Q: The target is a lipid-binding hydrolase from Dyadobacter chenwenxiniae.

Target sequence: MKKYLLFSMLMLILGGCEKDNLPDKMPEVYVYANVNGEKFRYEGEEDYFAENKPWVPQFQLGAFLSDFEGLAFSTEDALSGKSQTLKINSATFSDSRYTEYSSGDYSNAGKPTNGKCTITHADNYVVEGTFYFDVYDEDGYGNKKLSIKDGRFRVKYN

Starting nanobody, numbered sequentially: QVQLVESGGGLVQAGGSLRLSCAASGRIDGIEPTGWFRQAPGKEREFVAVVRTSSGSTDYAHSVKGRFTISRDNAKNTVYLQMNSLKPEDTAVYYCAVRAFEGDVRMRIYWGQGTQVTVSS

Structure prediction before any mutation:
Amino acid sequence: MKKYLLFSMLMLILGGCEKDNLPDKMPEVYVYANVNGEKFRYEGEEDYFAENKPWVPQFQLGAFLSDFEGLAFSTEDALSGKSQTLKINSATFSDSRYTEYSSGDYSNAGKPTNGKCTITHADNYVVEGTFYFDVYDEDGYGNKKLSIKDGRFRVKYN
Amino acid sequence: QVQLVESGGGLVQAGGSLRLSCAASGRIDGIEPTGWFRQAPGKEREFVAVVRTSSGSTDYAHSVKGRFTISRDNAKNTVYLQMNSLKPEDTAVYYCAVRAFEGDVRMRIYWGQGTQVTVSS
């Protein structure tokens, strides 16, 4: 008796059907999240940005499923090189129908993300962590809220 | 802010050609990518073509590959869509769009007002 339905749900939780990756682990670069119950799943090498800006200070991360569909966020402070939890300063999301959602920022122009980014690993080449945040329609002022939950990433600085 | 001005639409018979232009103005860092979309009556807006400023690479919807060509004149901040071998099903309002970041990471999509393309059979 195979509990394939239970394993299918587990495979969805683990991000897929039969494991095609030859490595034992996740892709080298990924950004995953749940957006209002739907999966956001970026696995690529070129359609993302990840930059630590100590001079601002902040860390910025963005990933794009298509040229006009993706998510991005910035943090209130820069990466320290240790595990840390940072408040998310601003965020944005554009869905598959090219509808934009965003938050306020430092200028307090719009509603807050109420989000955090937790760094679980950071060195000179890669950063890994988790995140969550809220974004809103009407350039961050609207009443339609999207909640981005269960965010996870591993990215190379670029 | 970014302003987009489209031109070049019109009425053309099947098999004909049109060239659409999208001139961008205003101050935005990181305008990338620039694309064309279209919306036929009663349908959702659909992707047509994109050109990426940093790489120069392009991509097309399957329905227009081989017939449409997107290009960019960086000196004029203008993107063109050359449409050849037009078919009645290409009839739509065509919109250009740019993706831009404002502030730190706030992404905006700026849309033009649209230009009508009508292809008669």

A: Every binding effect here is a prediction, drawn from structures that are modeled rather than measured.

Q: Relative to the starting design, is the P33V/M107F variant a tighter or looser binder?

A: Tighter, by prediction, so it becomes the baseline. In CDR3, F107 keeps methionine's packing against target F64, T92 and S94 and adds F93, though a backbone hydrogen bond to T92 goes. The ring may fill this surface better. In CDR1, V33 meets target D67 and F68 as proline does. Neither mutation can take sole credit.

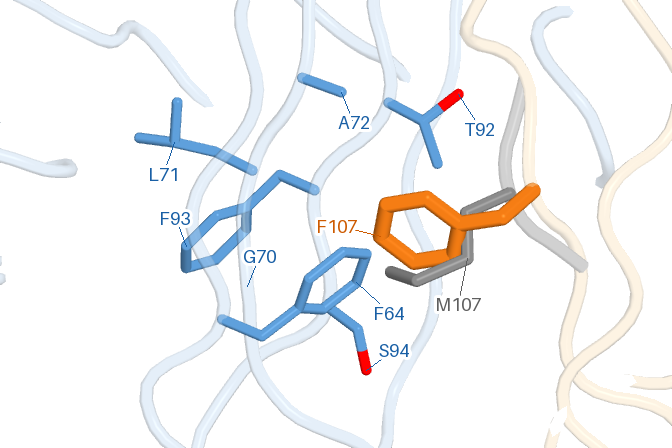
M107F, old side chain gray and new orange, with target residues including F64, T92 and F93 in blue. Here and below, any dashes link polar atoms that lie close in one sampled model; only those that persist from model to model count as bonds in the text.

Q: Does adding D29S, G30S and R108K make it hold on more tightly?

A: Seemingly yes, in the model, and all three join the baseline. Binder positions 29 and 30 make no lasting contact before or after. R108 forms a salt bridge with target D139, whereas K108 pairs with both E100 and D139, which may suit this acidic patch.

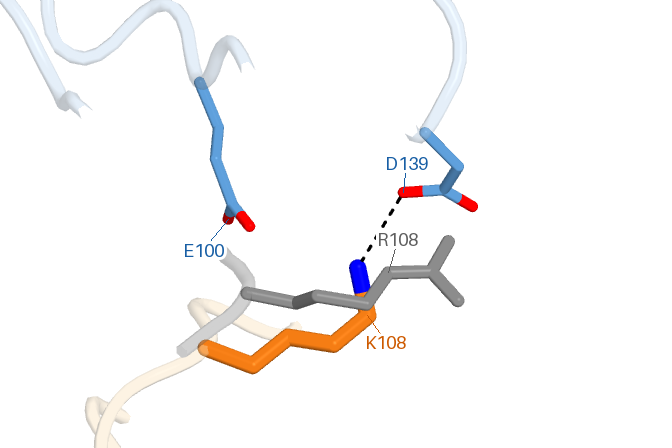
R108K beside target E100 and D139.

Q: What is the predicted binding consequence of G35F with V105T?

A: None, so the baseline stays. Glycine only grazes target F68, while F35 rests against D67 and F68. The more polar T105 gives up valine's packing on target A72, F73 and S90 through T92, and the pose shifts. Gain and loss may cancel.

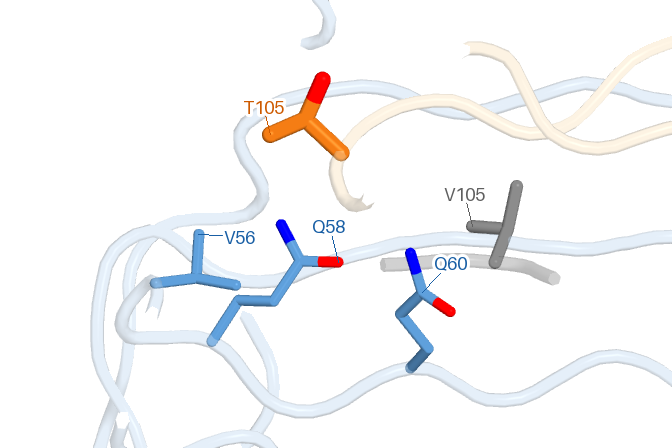
V105T near target V56, Q58 and Q60, with the old binder laid onto the new pose.

Q: Do D104S and R106E make it bind better?

A: No, predicted binding stays about the same, and neither is kept. S104 loses aspartate's hydrogen bonds to target Q60 and N89, but also its possible repulsion from target D105. E106 trades arginine's salt bridge with target E51 for hydrogen bonds to S74 and S90.

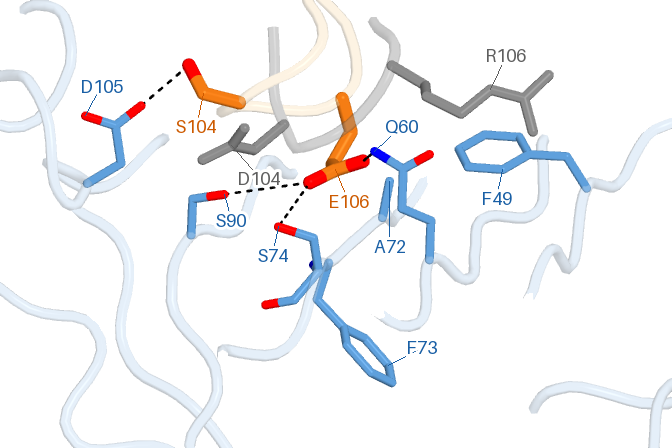
R106E and D104S near target Q60, S74, N89 and S90.

Q: Do R99Y and F107L undermine what the baseline does well?

A: Yes, severely, by prediction. Y99 hydrogen-bonds to target S94 instead of arginine's partner, the D67 backbone. L107 keeps target F64 but loses the ring's packing on G70, L71 and A72, and the pose moves.

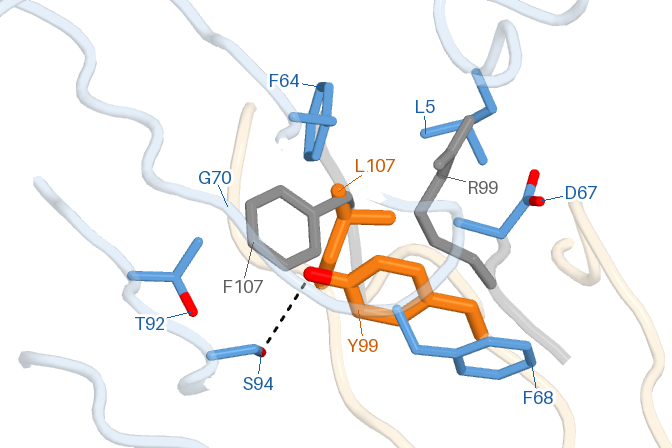
F107L and R99Y with target F64, D67, F68 and T92.

Q: In your view, do R52I, R99Y and I109F make it stick better?

A: No, they make predicted binding far worse. In the baseline, R52 forms a salt bridge with target D67, R99 bonds to that residue's backbone, and I109 lies against target F68. Removing two positive charges near an aspartate may hurt, but the variant cannot be placed reliably, so its contacts are unknown.

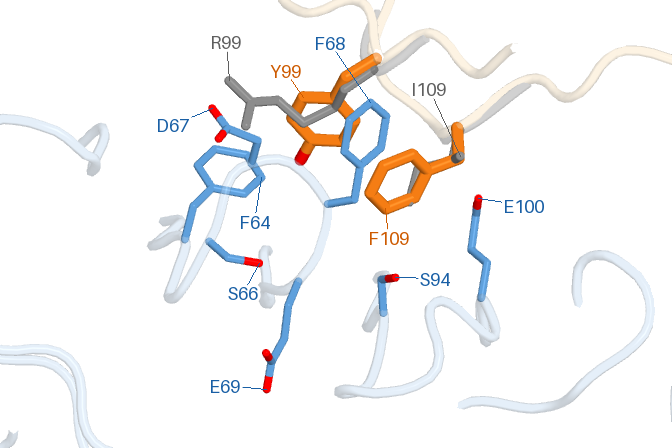
R99Y and I109F laid onto the earlier pose, near target D67, F68 and E100.

Q: Is the G35E/D104P variant tighter or looser than the baseline?

A: Much looser, in the model. E35 brings a negative charge close to target D67, where glycine has none. P104 touches target Q60 but loses the hydrogen bonds to Q60 and N89, and the pose shifts. Repulsion and lost bonds could both contribute.

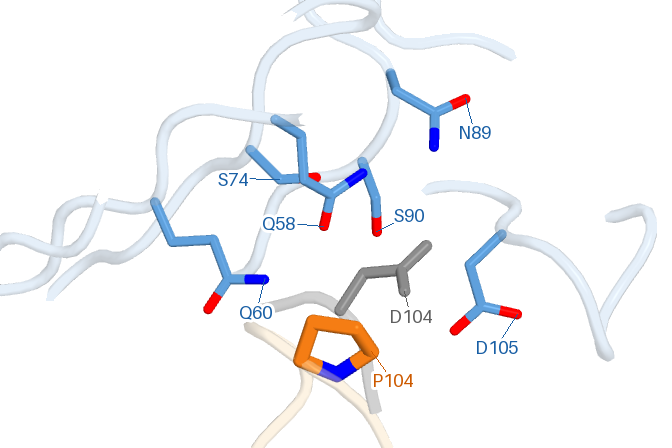
D104P near target Q58, Q60 and N89.

Q: Does the S54I/V105A variant grip more tightly?

A: The prediction says yes, and it becomes the baseline. Binder position 54, in CDR2, has no stable contact either way. A105 keeps target F73 and swaps valine's A72, S90, A91 and T92 for F49, Q60 and S74. Binder D104 and R106 gain hydrogen bonds to target S74 and S103, respectively. A smaller side chain may let the loop settle differently.

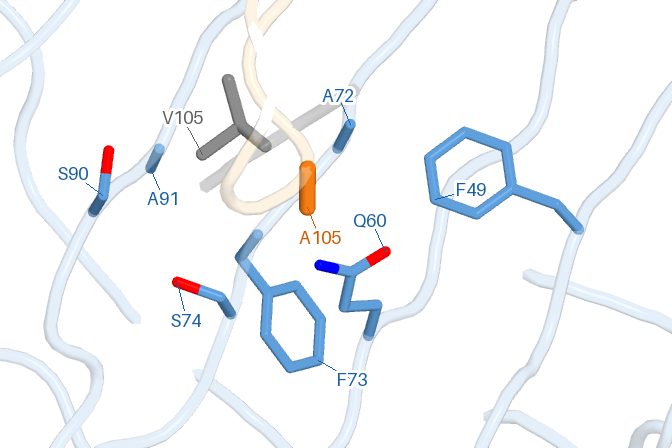
V105A among target F49, Q60, F73 and S74.

Q: What verdict describes the expected effect of R99N with R106H?

A: Decline. N99 keeps the bond to target D67's backbone and the contact with F68, but no longer reaches F64. H106 only skims the surface, losing arginine's packing on target S90 and its bond to the S103 backbone.

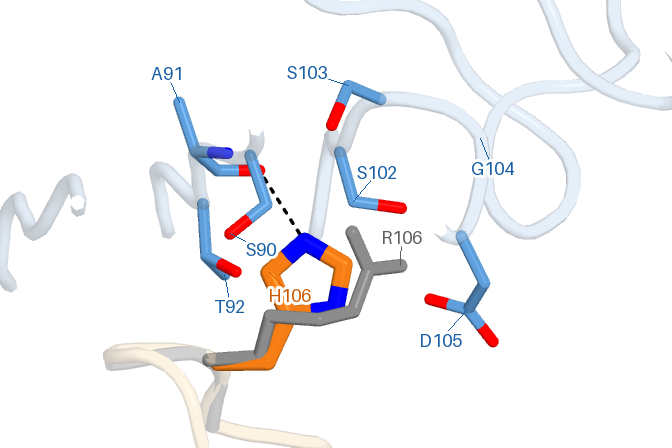
R106H near target S90, S102 and S103.

Q: Does binding go up with A105I and F107H?

A: No, it is predicted to fall sharply. I105 touches more of the target than alanine does, but H107 retains only target F64 from phenylalanine's broad footprint. A smaller, more polar ring probably suits that patch poorly.

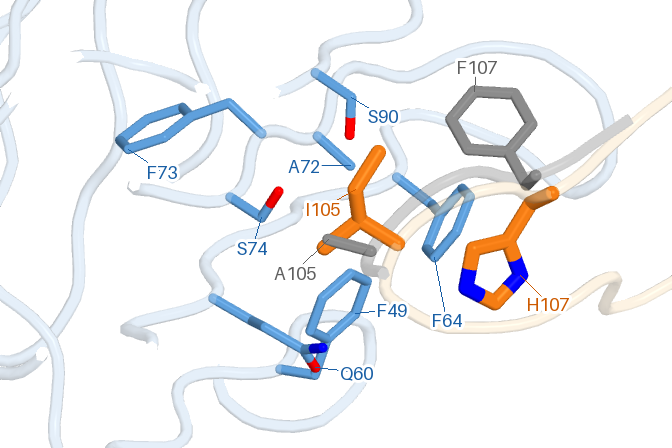
F107H and A105I with target F49, F64, A72 and F73.

Q: Do G35V and I109V undermine the baseline?

A: Yes, badly, in the model. V35 makes fuller contact with target F68 than glycine, and V109 keeps isoleucine's contact with F68 and backbone bond to target E100. Binder E44 loses its salt bridge with target R97, but the contacts hardly explain so large a drop.

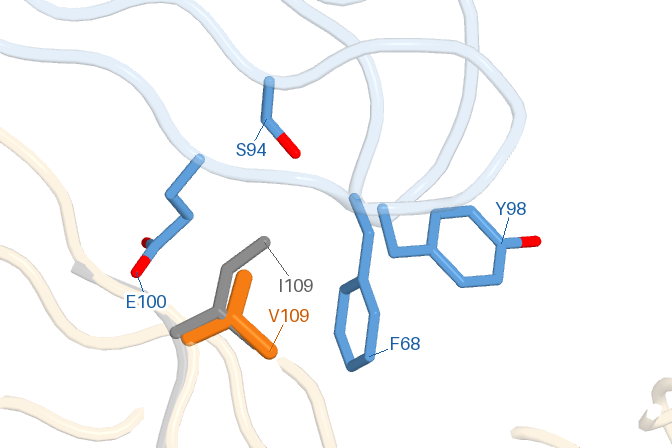
I109V beside target F68, Y98 and E100.

Q: Would you expect F101L, F107L and I109L to help it stick?

A: No, expected binding is far worse. L101 gains target F49, where phenylalanine only brushes Q60. However, L107 loses target G70, L71, F93 and S94, and L109 loses F68. Staying hydrophobic seems insufficient without the matching shape.

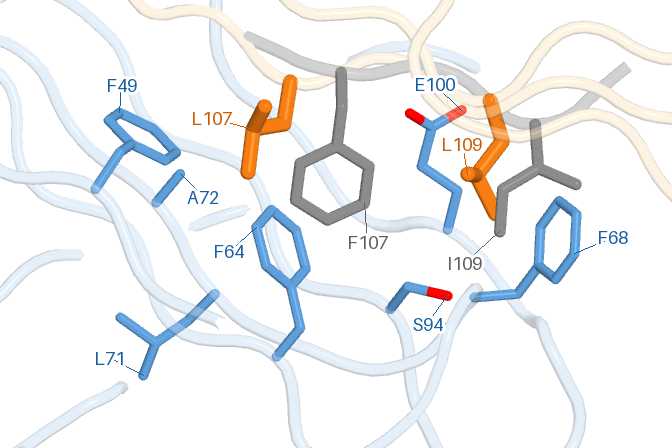
F107L and I109L with target F64, F68, L71 and E100.

Q: Is the V33L/A105V variant a tighter or looser binder?

A: Looser, by prediction. L33 meets target D67 and F68 just as valine does. V105 keeps target Q60 and S74 but loses alanine's F49 and F73, consistent with a preference for a small residue there.

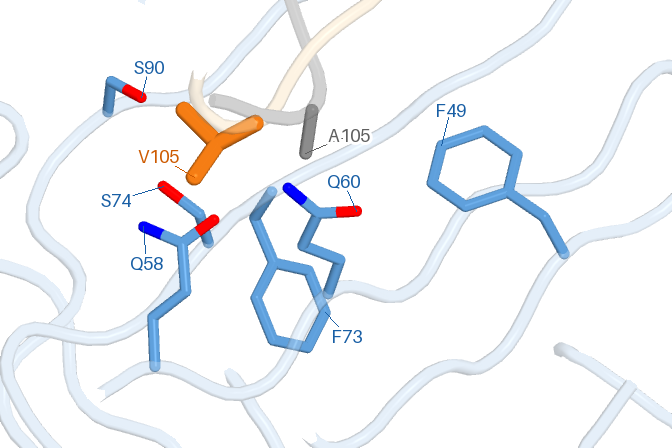
A105V near target F49, Q60, F73 and S74.

Q: Does the A105Q/F107A variant hold on more firmly?

A: Seemingly not; its modeled grip loosens greatly. Q105 exchanges alanine's packing for hydrogen bonds to target Q60 and Y106. A107 touches target F49 and bonds to T92 through its backbone, but has no ring to cover the patch around F64.

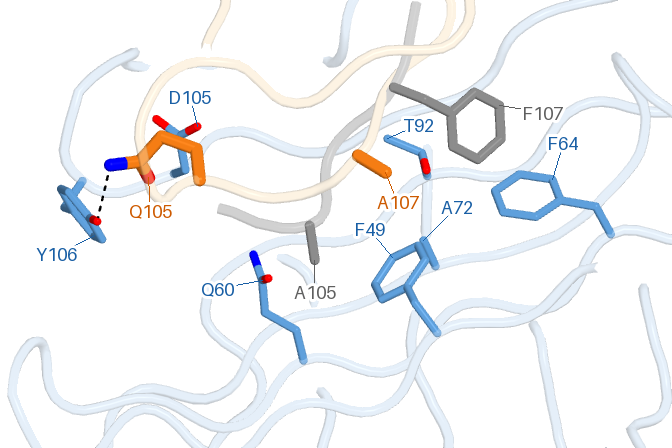
F107A and A105Q with target Q60, F64, T92 and Y106.

Q: Briefly, what is the consequence of A105W, R106Y and F107T?

A: A steep predicted decline. Bulky W105 leaves alanine's site for target S90, Y106 rests on target T92 without arginine's bond to S103, and T107 scarcely reaches the surface that phenylalanine covers. Binder D104 also loses bonds to target Q58 and S74.

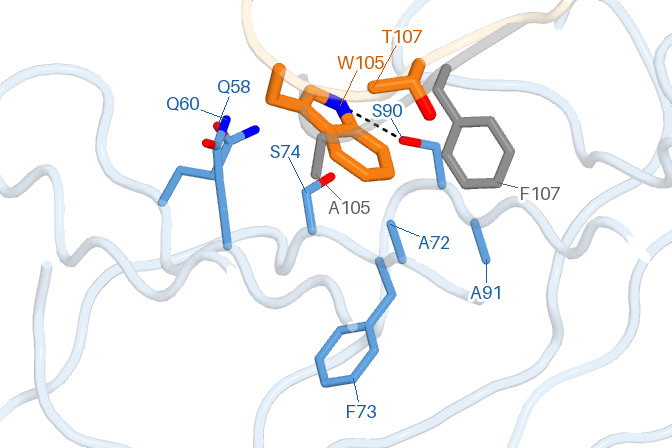
A105W and F107T near target Q60, F73, S74 and S90.

Q: Do V33W and R99K undercut the baseline's strengths?

A: Yes, predicted binding suffers heavily. W33 keeps valine's contacts and adds a bond to target D67's backbone, but K99 loses arginine's bond there and its packing on F64 and F68. Positive charge alone may not suffice, or tryptophan may displace its neighbors.

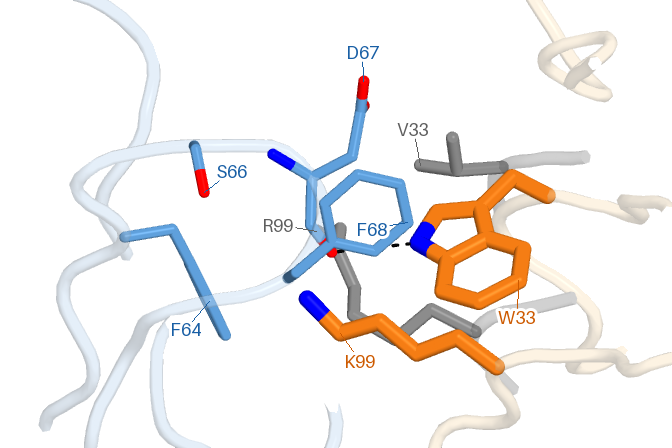
R99K and V33W beside target F64, D67 and F68.

Q: Does the trial of R99Y with R106Y improve binding?

A: No, predicted binding is far worse. The mutations remove arginines that bond to the target backbone at D67 and S103. No dependable pose emerges, so what the tyrosines touch is unknown.

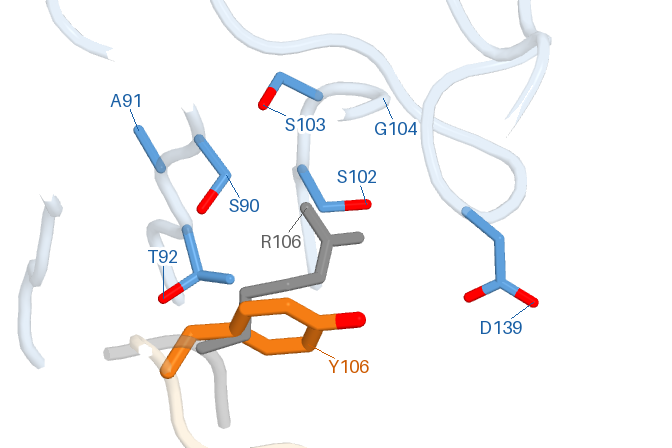
R106Y near target S90, S103 and D139.

Q: Which design comes out best overall?

A: The one carrying D29S, G30S, P33V, S54I, V105A, M107F and R108K. It is predicted to bind far better than the start, with a confidently modeled interface.

Final sequence: QVQLVESGGGLVQAGGSLRLSCAASGRISSIEVTGWFRQAPGKEREFVAVVRTISGSTDYAHSVKGRFTISRDNAKNTVYLQMNSLKPEDTAVYYCAVRAFEGDARFKIYWGQGTQVTVSS

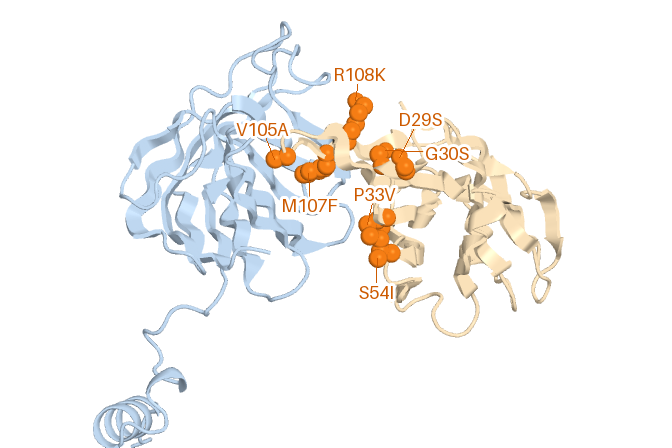
The final complex, target pale blue and binder pale orange, with mutated side chains as orange spheres.

Q: What does this target want from a binder?

A: The predictions favor an interface led by CDR3, though mutations always come in groups, so each preference is an inference. They favor phenylalanine at binder position 107, spanning target F64, G70 through A72 and T92 through S94, with a small alanine at 105. Binder V33, F37 and I109 supply hydrophobic packing around target F68, and binder W111 lies against target Y98.

Around that core, they favor binder R52 and R99 at target D67, K108 at target E100 and D139, and hydrogen bonds from binder D104 and R106. They disfavor combinations that replace R99, shrink F107, reshape I109, put bulk at 105, or bring an acid close to target D67.